The target was the reductase component of 4-nitrophenol 4-monooxygenase/4-nitrocatechol 2-monooxygenase. Its site was a patch of strands and adjoining loops, and the binder was a 119-residue nanobody.

Target sequence: MTAISDLGTPRLASPDLLRSLFRRHAAGVAVITARGDEGPVGFTATSLASVSADPPMLSFGIGTGASSWPAISRAEHVGVHILGEHQEELAATFARSGADRFGAPTAWHEGPEGVPVLDDVLAWTVCRVHTRVPAGDHRIVLAEVRIGDPAGVGRPLLYHQGRFNALRD

Starting nanobody: QLQLVESGGGLVQAGGSLRLSCTASGRVYEMGWFRQGPGKEREFVALIFVKNGITYYADSVKGRFTISRDNAKNTLYLQMNSLKSEDTAVYYCAAQPPSGRRGGRGLYWGKGTRVTVSS

Here is the predicted structure of the unmutated complex.
């Protein structure tokens, strides 16, 4: 914790302010996957949101500097996975630069549309990309849900205060 | 090891029909078809979830192809109607077994069966 005066003093906009604000925002943890020209790609996201019921749509953000962006920028379909609390290491692997994300011990298979689907998640869905909206150094990807399975067992993996967390009993 | 044996490929005229089969040697949770045309990447065709029978189709084949399964024979079918030259490919049966290591891709694959659609 910085000095007490810093906690109660307003700050002007900056990347650091944004990060500090969002440490206070609790989020679920998702992994987004796609088929790339050189094999499967994927990354950990805390920006997953439900957008529309009819047609069923969701959104997520991706940085244009991310290693997965070249594949996701071209992909017609993506996989979206809601992680369970037992999957903290999976989330970390898909967040770590340079990780061998689809090597052992990651369990996955080619799913609908050939999209990589991660095993043992709380829910997964294969979506068709609708639109990629510019947002600074990111894109907001809007995607239509095509098929999925919400019936995974367990409780969600959470992200809060820069750390992975779990629901209280 | 899960074994997948495909059959039913062949030469067929455009507008014609063909039925592919794939028999699995053990338990599966989902089965499906992929295909690879000359000089192209492998692409998804159709899939069926064994437990509840839900099917899903690539847009390019929807309305023309029908995936189905005979549970007693542990056999997957692909009925292909209104065939086009674009459907020329090696068709691969694929399946997800209950558990186990799946090497980098996580599915078991058949050897493939060739479908050639001529005009």
């Amino acid at each position: 914790m910085t000095a007490i005066s810093d906690l109660g003093t307003p700050r002007l906009a900056s990347p650091d302010l944004l990060r500090s604000l969002f440490r206070r925002h609790a989020a679920g943890v998702a992994v987004i996957t796609a088929r790339g020209d050189e094999g499967p790609v994927g990354f950990t996201a805390t920006s997953l949101a439900s957008v529309s019921a009819d047609p069923p749509m969701l959104s997520f953000g991706i940085g244009t500097g991310a290693s997965s962006w070249p594949a996701i920028s071209r992909a017609e379909h993506v996989g979206v996975h809601i992680l369970g609390e037992h999957q903290e290491e999976l989330a970390a692997t898909f967040a770590r630069s340079g990780a061998d994300r689809f090597g052992a011990p990651t369990a996955w298979h080619e799913g609908p549309e050939g999209v990589p689907v991660l095993d043992d998640v709380l829910a997964w869905t294969v979506c068709r990309v609708h639109t990629r909206v510019p947002a600074g150094d990111h894109r907001i990807v809007l995607a239509e849900v095509r098929i999925g399975d919400p019936a995974g067992v367990g409780r969600p993996l959470l992200y809060h205060q820069g750390r992975f967390n779990a629901l209280r009993d | 090891q899960l074994q997948l044996v495909e059959s039913g490929g062949g030469l067929v005229q455009a507008g014609g029909s063909l039925r592919l089969s794939c028999t699995a040697s053990g338990r599966v949770y989902e089965m499906g078809w992929f295909r690879q045309g000359p000089g192209k990447e492998r692409e998804f065709v159709a899939l069926i979830f064994v437990k509840n029978g839900i099917t899903y189709y690539a847009d390019s084949v929807k309305g023309r192809f029908t995936i189905s399964r005979d549970n007693a024979k542990n056999t997957l079918y692909l009925q292909m109607n209104s065939l086009k030259s674009e459907d020329t490919a090696v068709y691969y049966c694929a399946a997800q077994p209950p558990s186990g290591r799946r090497g980098g891709r996580g599915l078991y694959w058949g050897k493939g069966t060739r479908v050639t659609v001529s005009s």

All structures and outcomes here were computed, and none was checked by experiment. Numbering is sequential along each chain and follows no antibody scheme.

In the starting model, the first baseline, binder Phe44, Leu47 and Tyr56 gathered around target Pro112, while binder Phe49 lay against target Trp124 and Ile147. Binder Gln96, Arg105 and Leu107 covered the target strand from Trp108 to Glu110. Salt bridges included binder Glu41 to target Arg35, binder Arg42 to target Glu110, and binder Asp59 to target Arg128 and Arg146.

With G104I present, the binder's hold on the target was predicted to loosen greatly. Binder Gly104 had only grazed target Trp108, and the isoleucine design could not be placed reliably. A branched side chain may have restricted the loop, though no contacts were available to confirm it.

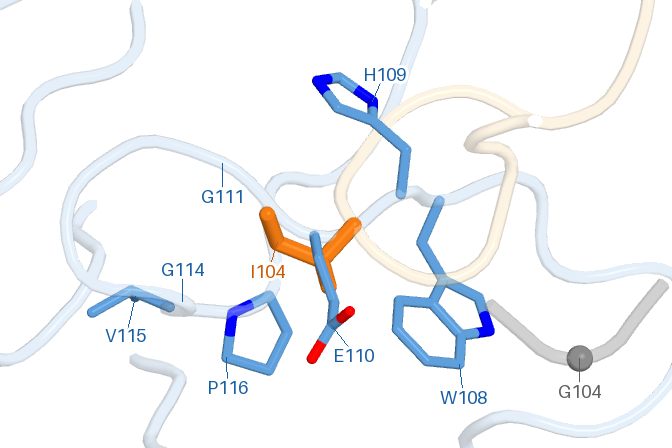
G104I is overlaid on the earlier pose, with the old residue gray, the new one orange, and target residues including Trp108, His109 and Glu110 blue. Throughout, dashed lines are the polar contacts of just the one model drawn; the description keeps to bonds found in a majority of the models.

In predicted binding, E30A made the design inferior to the baseline. Binder Glu30 had made only glancing contact with target His109 and Glu110, yet with alanine the model found no dependable pose. Such faint original contacts did not explain the loss.

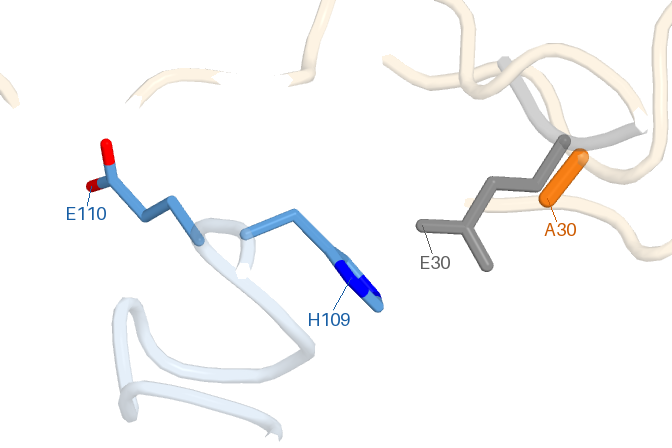
E30A is shown beside target His109 and Glu110.

The computation placed L107Y below the baseline. Binder Leu107 had rested against target His109 and Glu110, whereas tyrosine left the binder's position uncertain. The rigid ring possibly fitted this stretch of strand poorly.

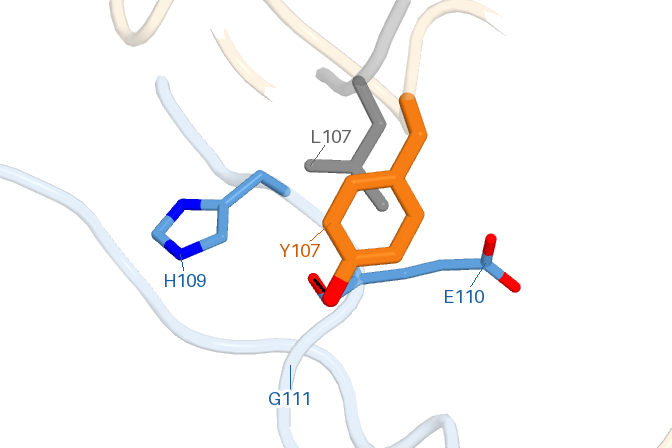
L107Y is shown with target His109, Glu110 and Gly111.

E30Y seemed to help predicted binding a great deal, and it became the baseline. Where glutamate had merely brushed the surface, binder Tyr30 hydrogen-bonded to target His109. Its neighbour, binder Tyr29, gained hydrogen bonds to target Trp124 and Asp149 and also packed against that aspartate. The benefit may therefore have come partly from how the surrounding loop settled.

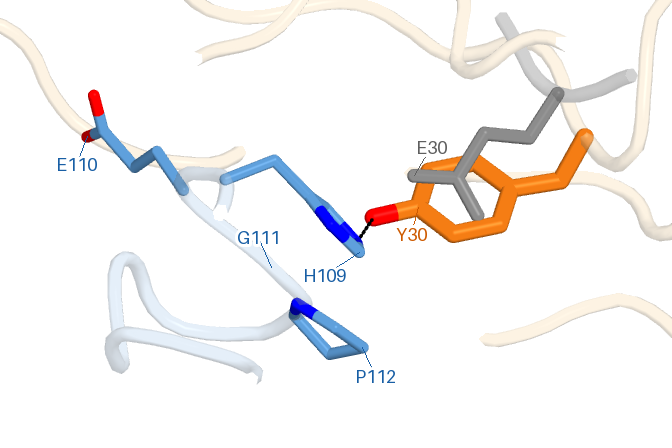
E30Y is shown against the target stretch from His109 to Pro112.

The predicted call on Q96I was better, and it was carried forward with E30Y. Both glutamine and isoleucine packed against target His109. Elsewhere, binder Arg102 gained a salt bridge to target Asp119, while binder Gly106 lost a backbone hydrogen bond to target Trp108. A compact nonpolar side chain plausibly made a better seat for the histidine ring.

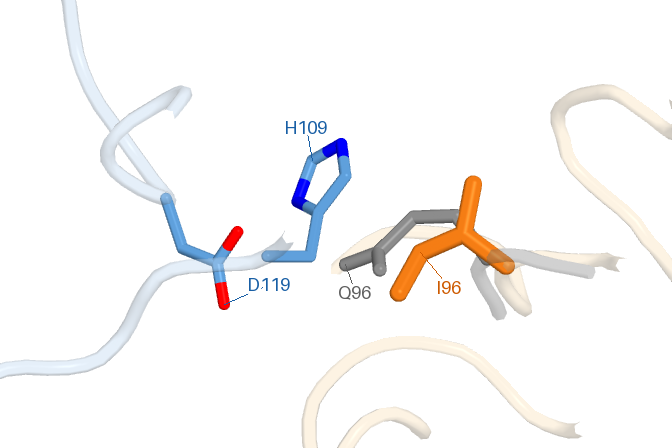
Q96I is shown with target His109 and Asp119.

For Y30D, modelled affinity was far lower than the baseline's. Aspartate gave up the hydrogen bond to target His109 and found no lasting partner, and the pose shifted. Binder Tyr29 lost its hydrogen bonds, and binder Phe34 left target Glu110. New contacts, including binder Phe49 on target Pro112, did not compensate. A negative charge near target Glu110 may have been unwelcome.

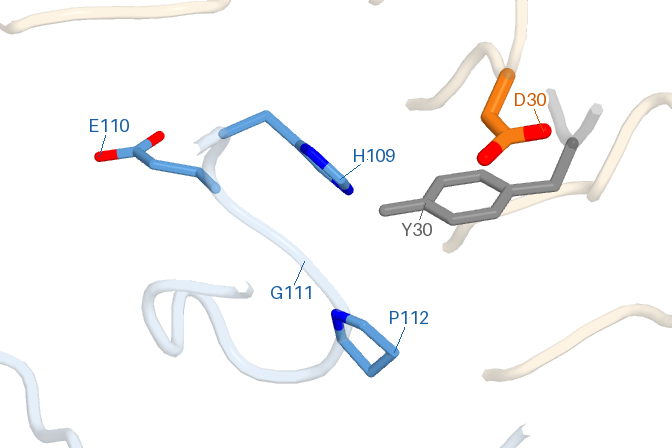
Y30D is shown beside target His109, Glu110, Gly111 and Pro112.

Once L47G was introduced, the computed grip on the target weakened sharply. Binder Leu47 had sat against target Pro112, and with glycine no trustworthy pose emerged. Removing the side chain probably left a gap in the hydrophobic cluster around the proline.

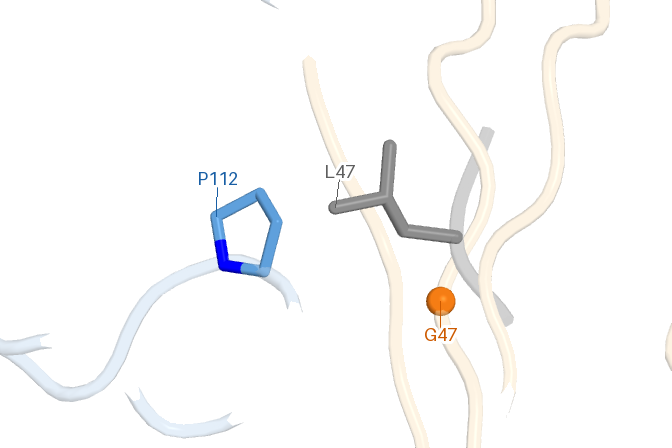
L47G is shown next to target Pro112.

G106W gave a design expected to be inferior to the baseline. Like glycine, tryptophan only skimmed target Trp108 and His109. Meanwhile, binder Tyr29 lost its hydrogen bond to target Trp124, binder Ser99 its hydrogen bond to target Asp120, and binder Asp59 its salt bridge to target Arg128. The large ring apparently disturbed the fit without adding useful packing.

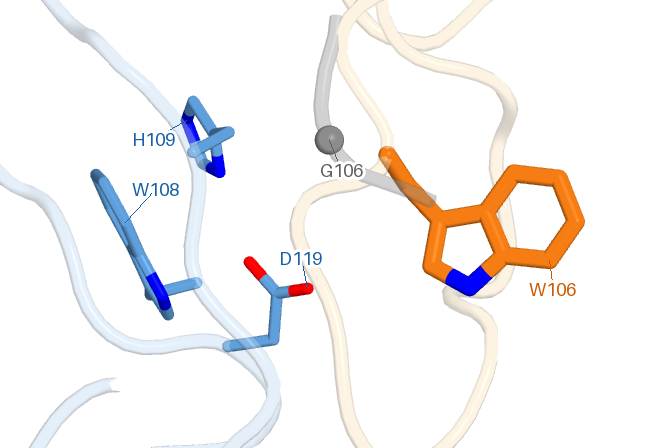
G106W is shown with target Trp108, His109 and Asp119.

Prediction put L47M below the baseline. Methionine kept leucine's contact with target Pro112, binder Tyr30 gained packing on target His109, and binder Gly106 recovered its backbone bond to target Trp108. These contacts did not account for the decline. Branched leucine may simply have matched the proline better than the more flexible methionine.

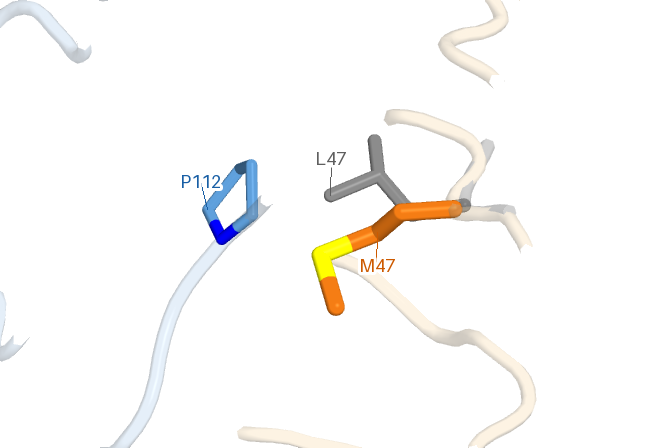
L47M is shown next to target Pro112.

L107R seemed not to matter for predicted binding, and it was not kept. Leucine's packing against target His109 and Glu110 gave way to a hydrogen bond from arginine to the backbone of that glutamate. The gain and the loss may have roughly cancelled.

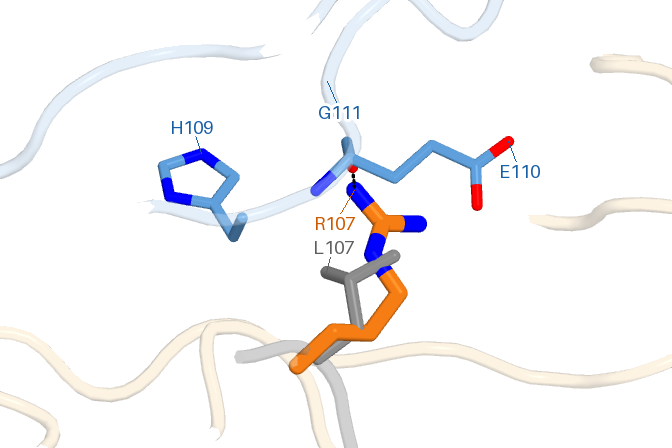
L107R is shown beside target His109, Glu110 and Gly111.

For Y29I, the computed call was far worse. Binder Tyr29 had hydrogen-bonded to target Trp124 and Asp149, whereas isoleucine made no persistent contact. The salt bridge from binder Glu41 to target Arg35 also disappeared. Isoleucine is shorter and has no hydroxyl, so it presumably could neither reach nor satisfy the tyrosine's partners.

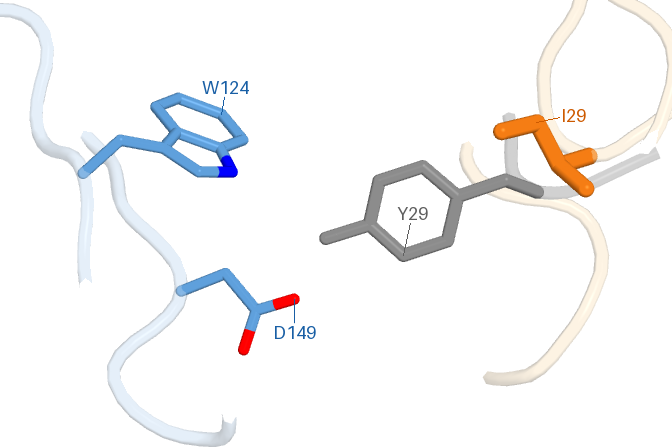
Y29I is shown with target Trp124 and Asp149.

With L107N, expected affinity was higher, and the mutation joined E30Y and Q96I in the baseline. Asparagine preserved leucine's packing against target His109 and Glu110 and added a hydrogen bond to the glutamate's backbone. Its short amide seemed to allow both interactions at once, where arginine had traded one for the other.

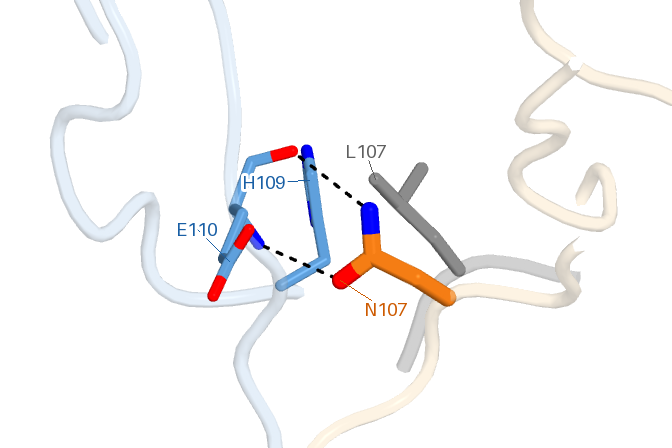
L107N is shown beside target His109 and Glu110.

With G104K in place, the predicted hold stayed about the same, and the baseline was unchanged. By this stage, binder Gly104 formed backbone hydrogen bonds with target Thr106 and Trp108. Lysine kept no stable contact, but neighbouring binder Arg105 gained packing on target Thr106 and Ala107, which perhaps compensated. Glycine was thus replaceable in this background.

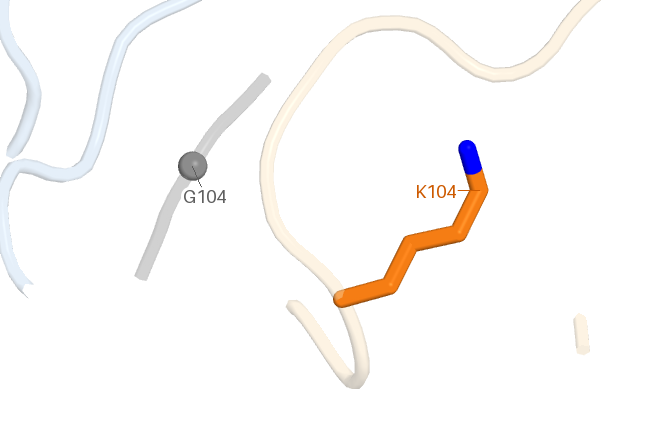
G104K is shown with the old binder overlaid on the new pose and no target residue near enough to draw.

In modelled binding, I96Y left the design inferior to the baseline. Tyrosine retained the packing on target His109 and added a hydrogen bond to target Asp119, while binder Phe34 moved from target Glu110 to Gly114. Accommodating the larger ring may have cost more than the new bond returned.

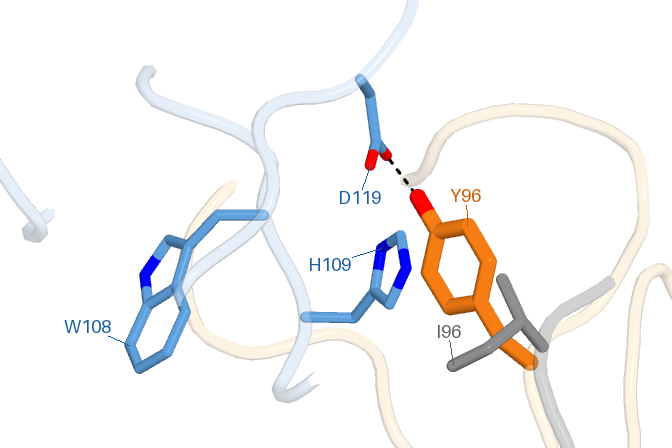
I96Y is shown with target Trp108, His109 and Asp119.

The calculation ranked N107K below the baseline. Lysine still lay against target His109 but lost both the packing and the backbone hydrogen bond that asparagine had made with target Glu110. No salt bridge replaced them, suggesting that fit mattered more here than a complementary charge.

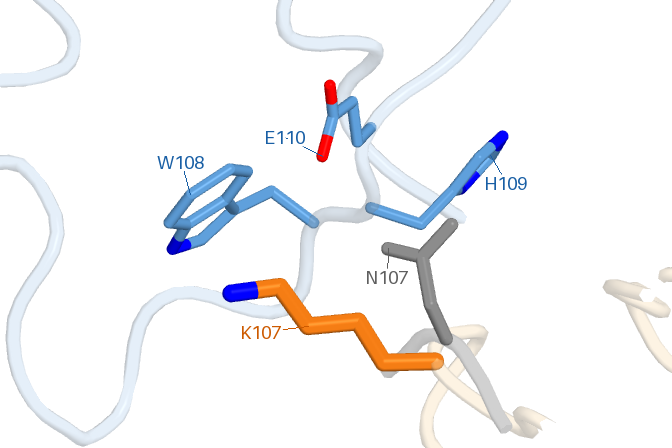
N107K is shown beside target Trp108, His109 and Glu110.

R101V appeared to have little bearing on computed binding and was not adopted. Binder Arg101 had leaned on target Asp120, while valine scarcely reached target Ala107 and Asp119. The arginine's contact probably contributed little.

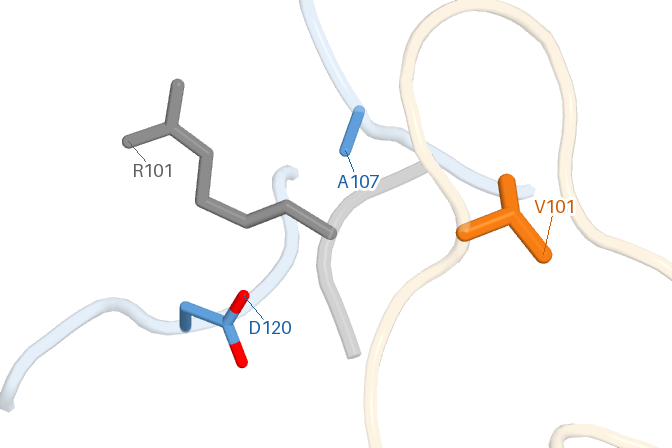
R101V is shown with target Ala107 and Asp120.

The predicted call on R101I was no real difference, so arginine stayed. Isoleucine dropped the packing on target Asp120 and formed nothing lasting in its place. Together with the valine design, this suggested that binder position 101 was peripheral.

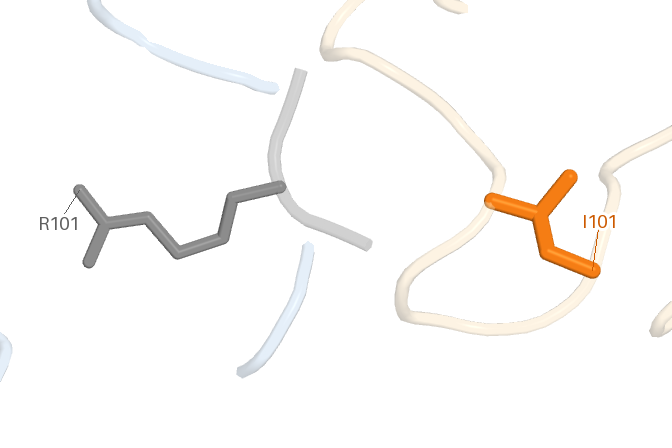
R101I is shown with the old binder laid over the new pose and no target residue within drawing range.

For Y30S, predicted affinity was similar to the baseline's, and tyrosine was retained. Serine lost the hydrogen bond and packing with target His109. Binder Tyr29 also lost its hydrogen bonds, and binder Phe34 left target Glu110. In exchange, binder Arg101 formed a salt bridge with target Asp119, and binder Trp109 packed against target Glu110. These gains may have offset the losses. Since similar losses had accompanied the steep fall with Y30D, charge looked a plausible culprit there, although the two baselines differed.

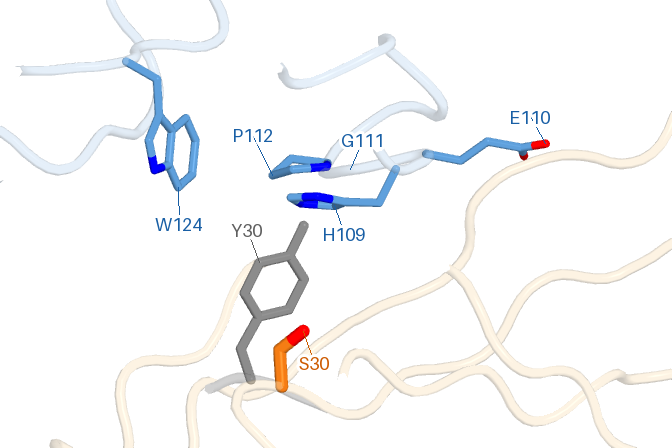
Y30S is shown with target Trp124 and the stretch from His109 to Pro112.

The best design overall carried E30Y, Q96I and L107N. It was predicted to bind far better than the starting nanobody, and its interface was modelled with confidence.

Final nanobody: QLQLVESGGGLVQAGGSLRLSCTASGRVYYMGWFRQGPGKEREFVALIFVKNGITYYADSVKGRFTISRDNAKNTLYLQMNSLKSEDTAVYYCAAIPPSGRRGGRGNYWGKGTRVTVSS

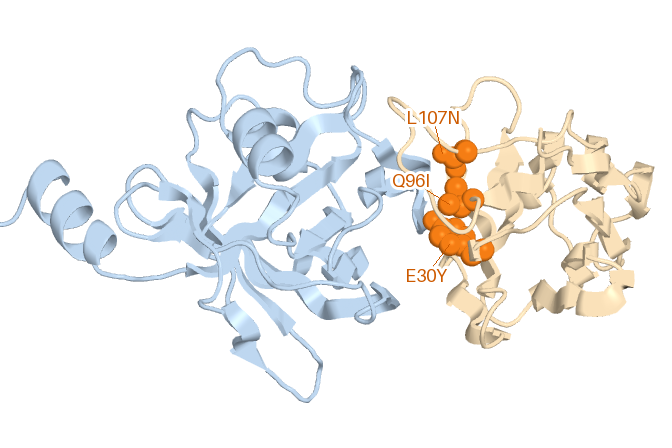
The whole final complex is shown with the target pale blue, the binder pale orange and the mutated side chains as orange spheres.

The predictions favored a binder that fitted closely along target Trp108 to Glu110. At binder position 96, compact, nonpolar isoleucine suited target His109 better than glutamine or tyrosine. At binder position 107, asparagine did best, combining packing with a hydrogen bond to the target backbone. At binder position 30, they favored a neutral side chain with a hydroxyl: tyrosine engaged target His109, although serine did about as well in the final background.

They also favored keeping binder Leu47 on target Pro112, and binder Tyr29 within reach of target Trp124 and Asp149. The packing of binder Phe44, Phe49 and Tyr56 and the salt bridges of binder Glu41, Arg42 and Asp59 appeared in both the starting and final models, but those residues were never mutated. Binder position 101 tolerated both replacements tried.

The binder changes that the predictions disfavored were an acidic residue or alanine at 30, isoleucine at 29 or 104, glycine or methionine at 47, lysine in place of Asn107, and large aromatic rings at 96, 106 or 107. An added hydrogen bond was not enough in itself, and seemed to pay off when the surrounding packing was preserved.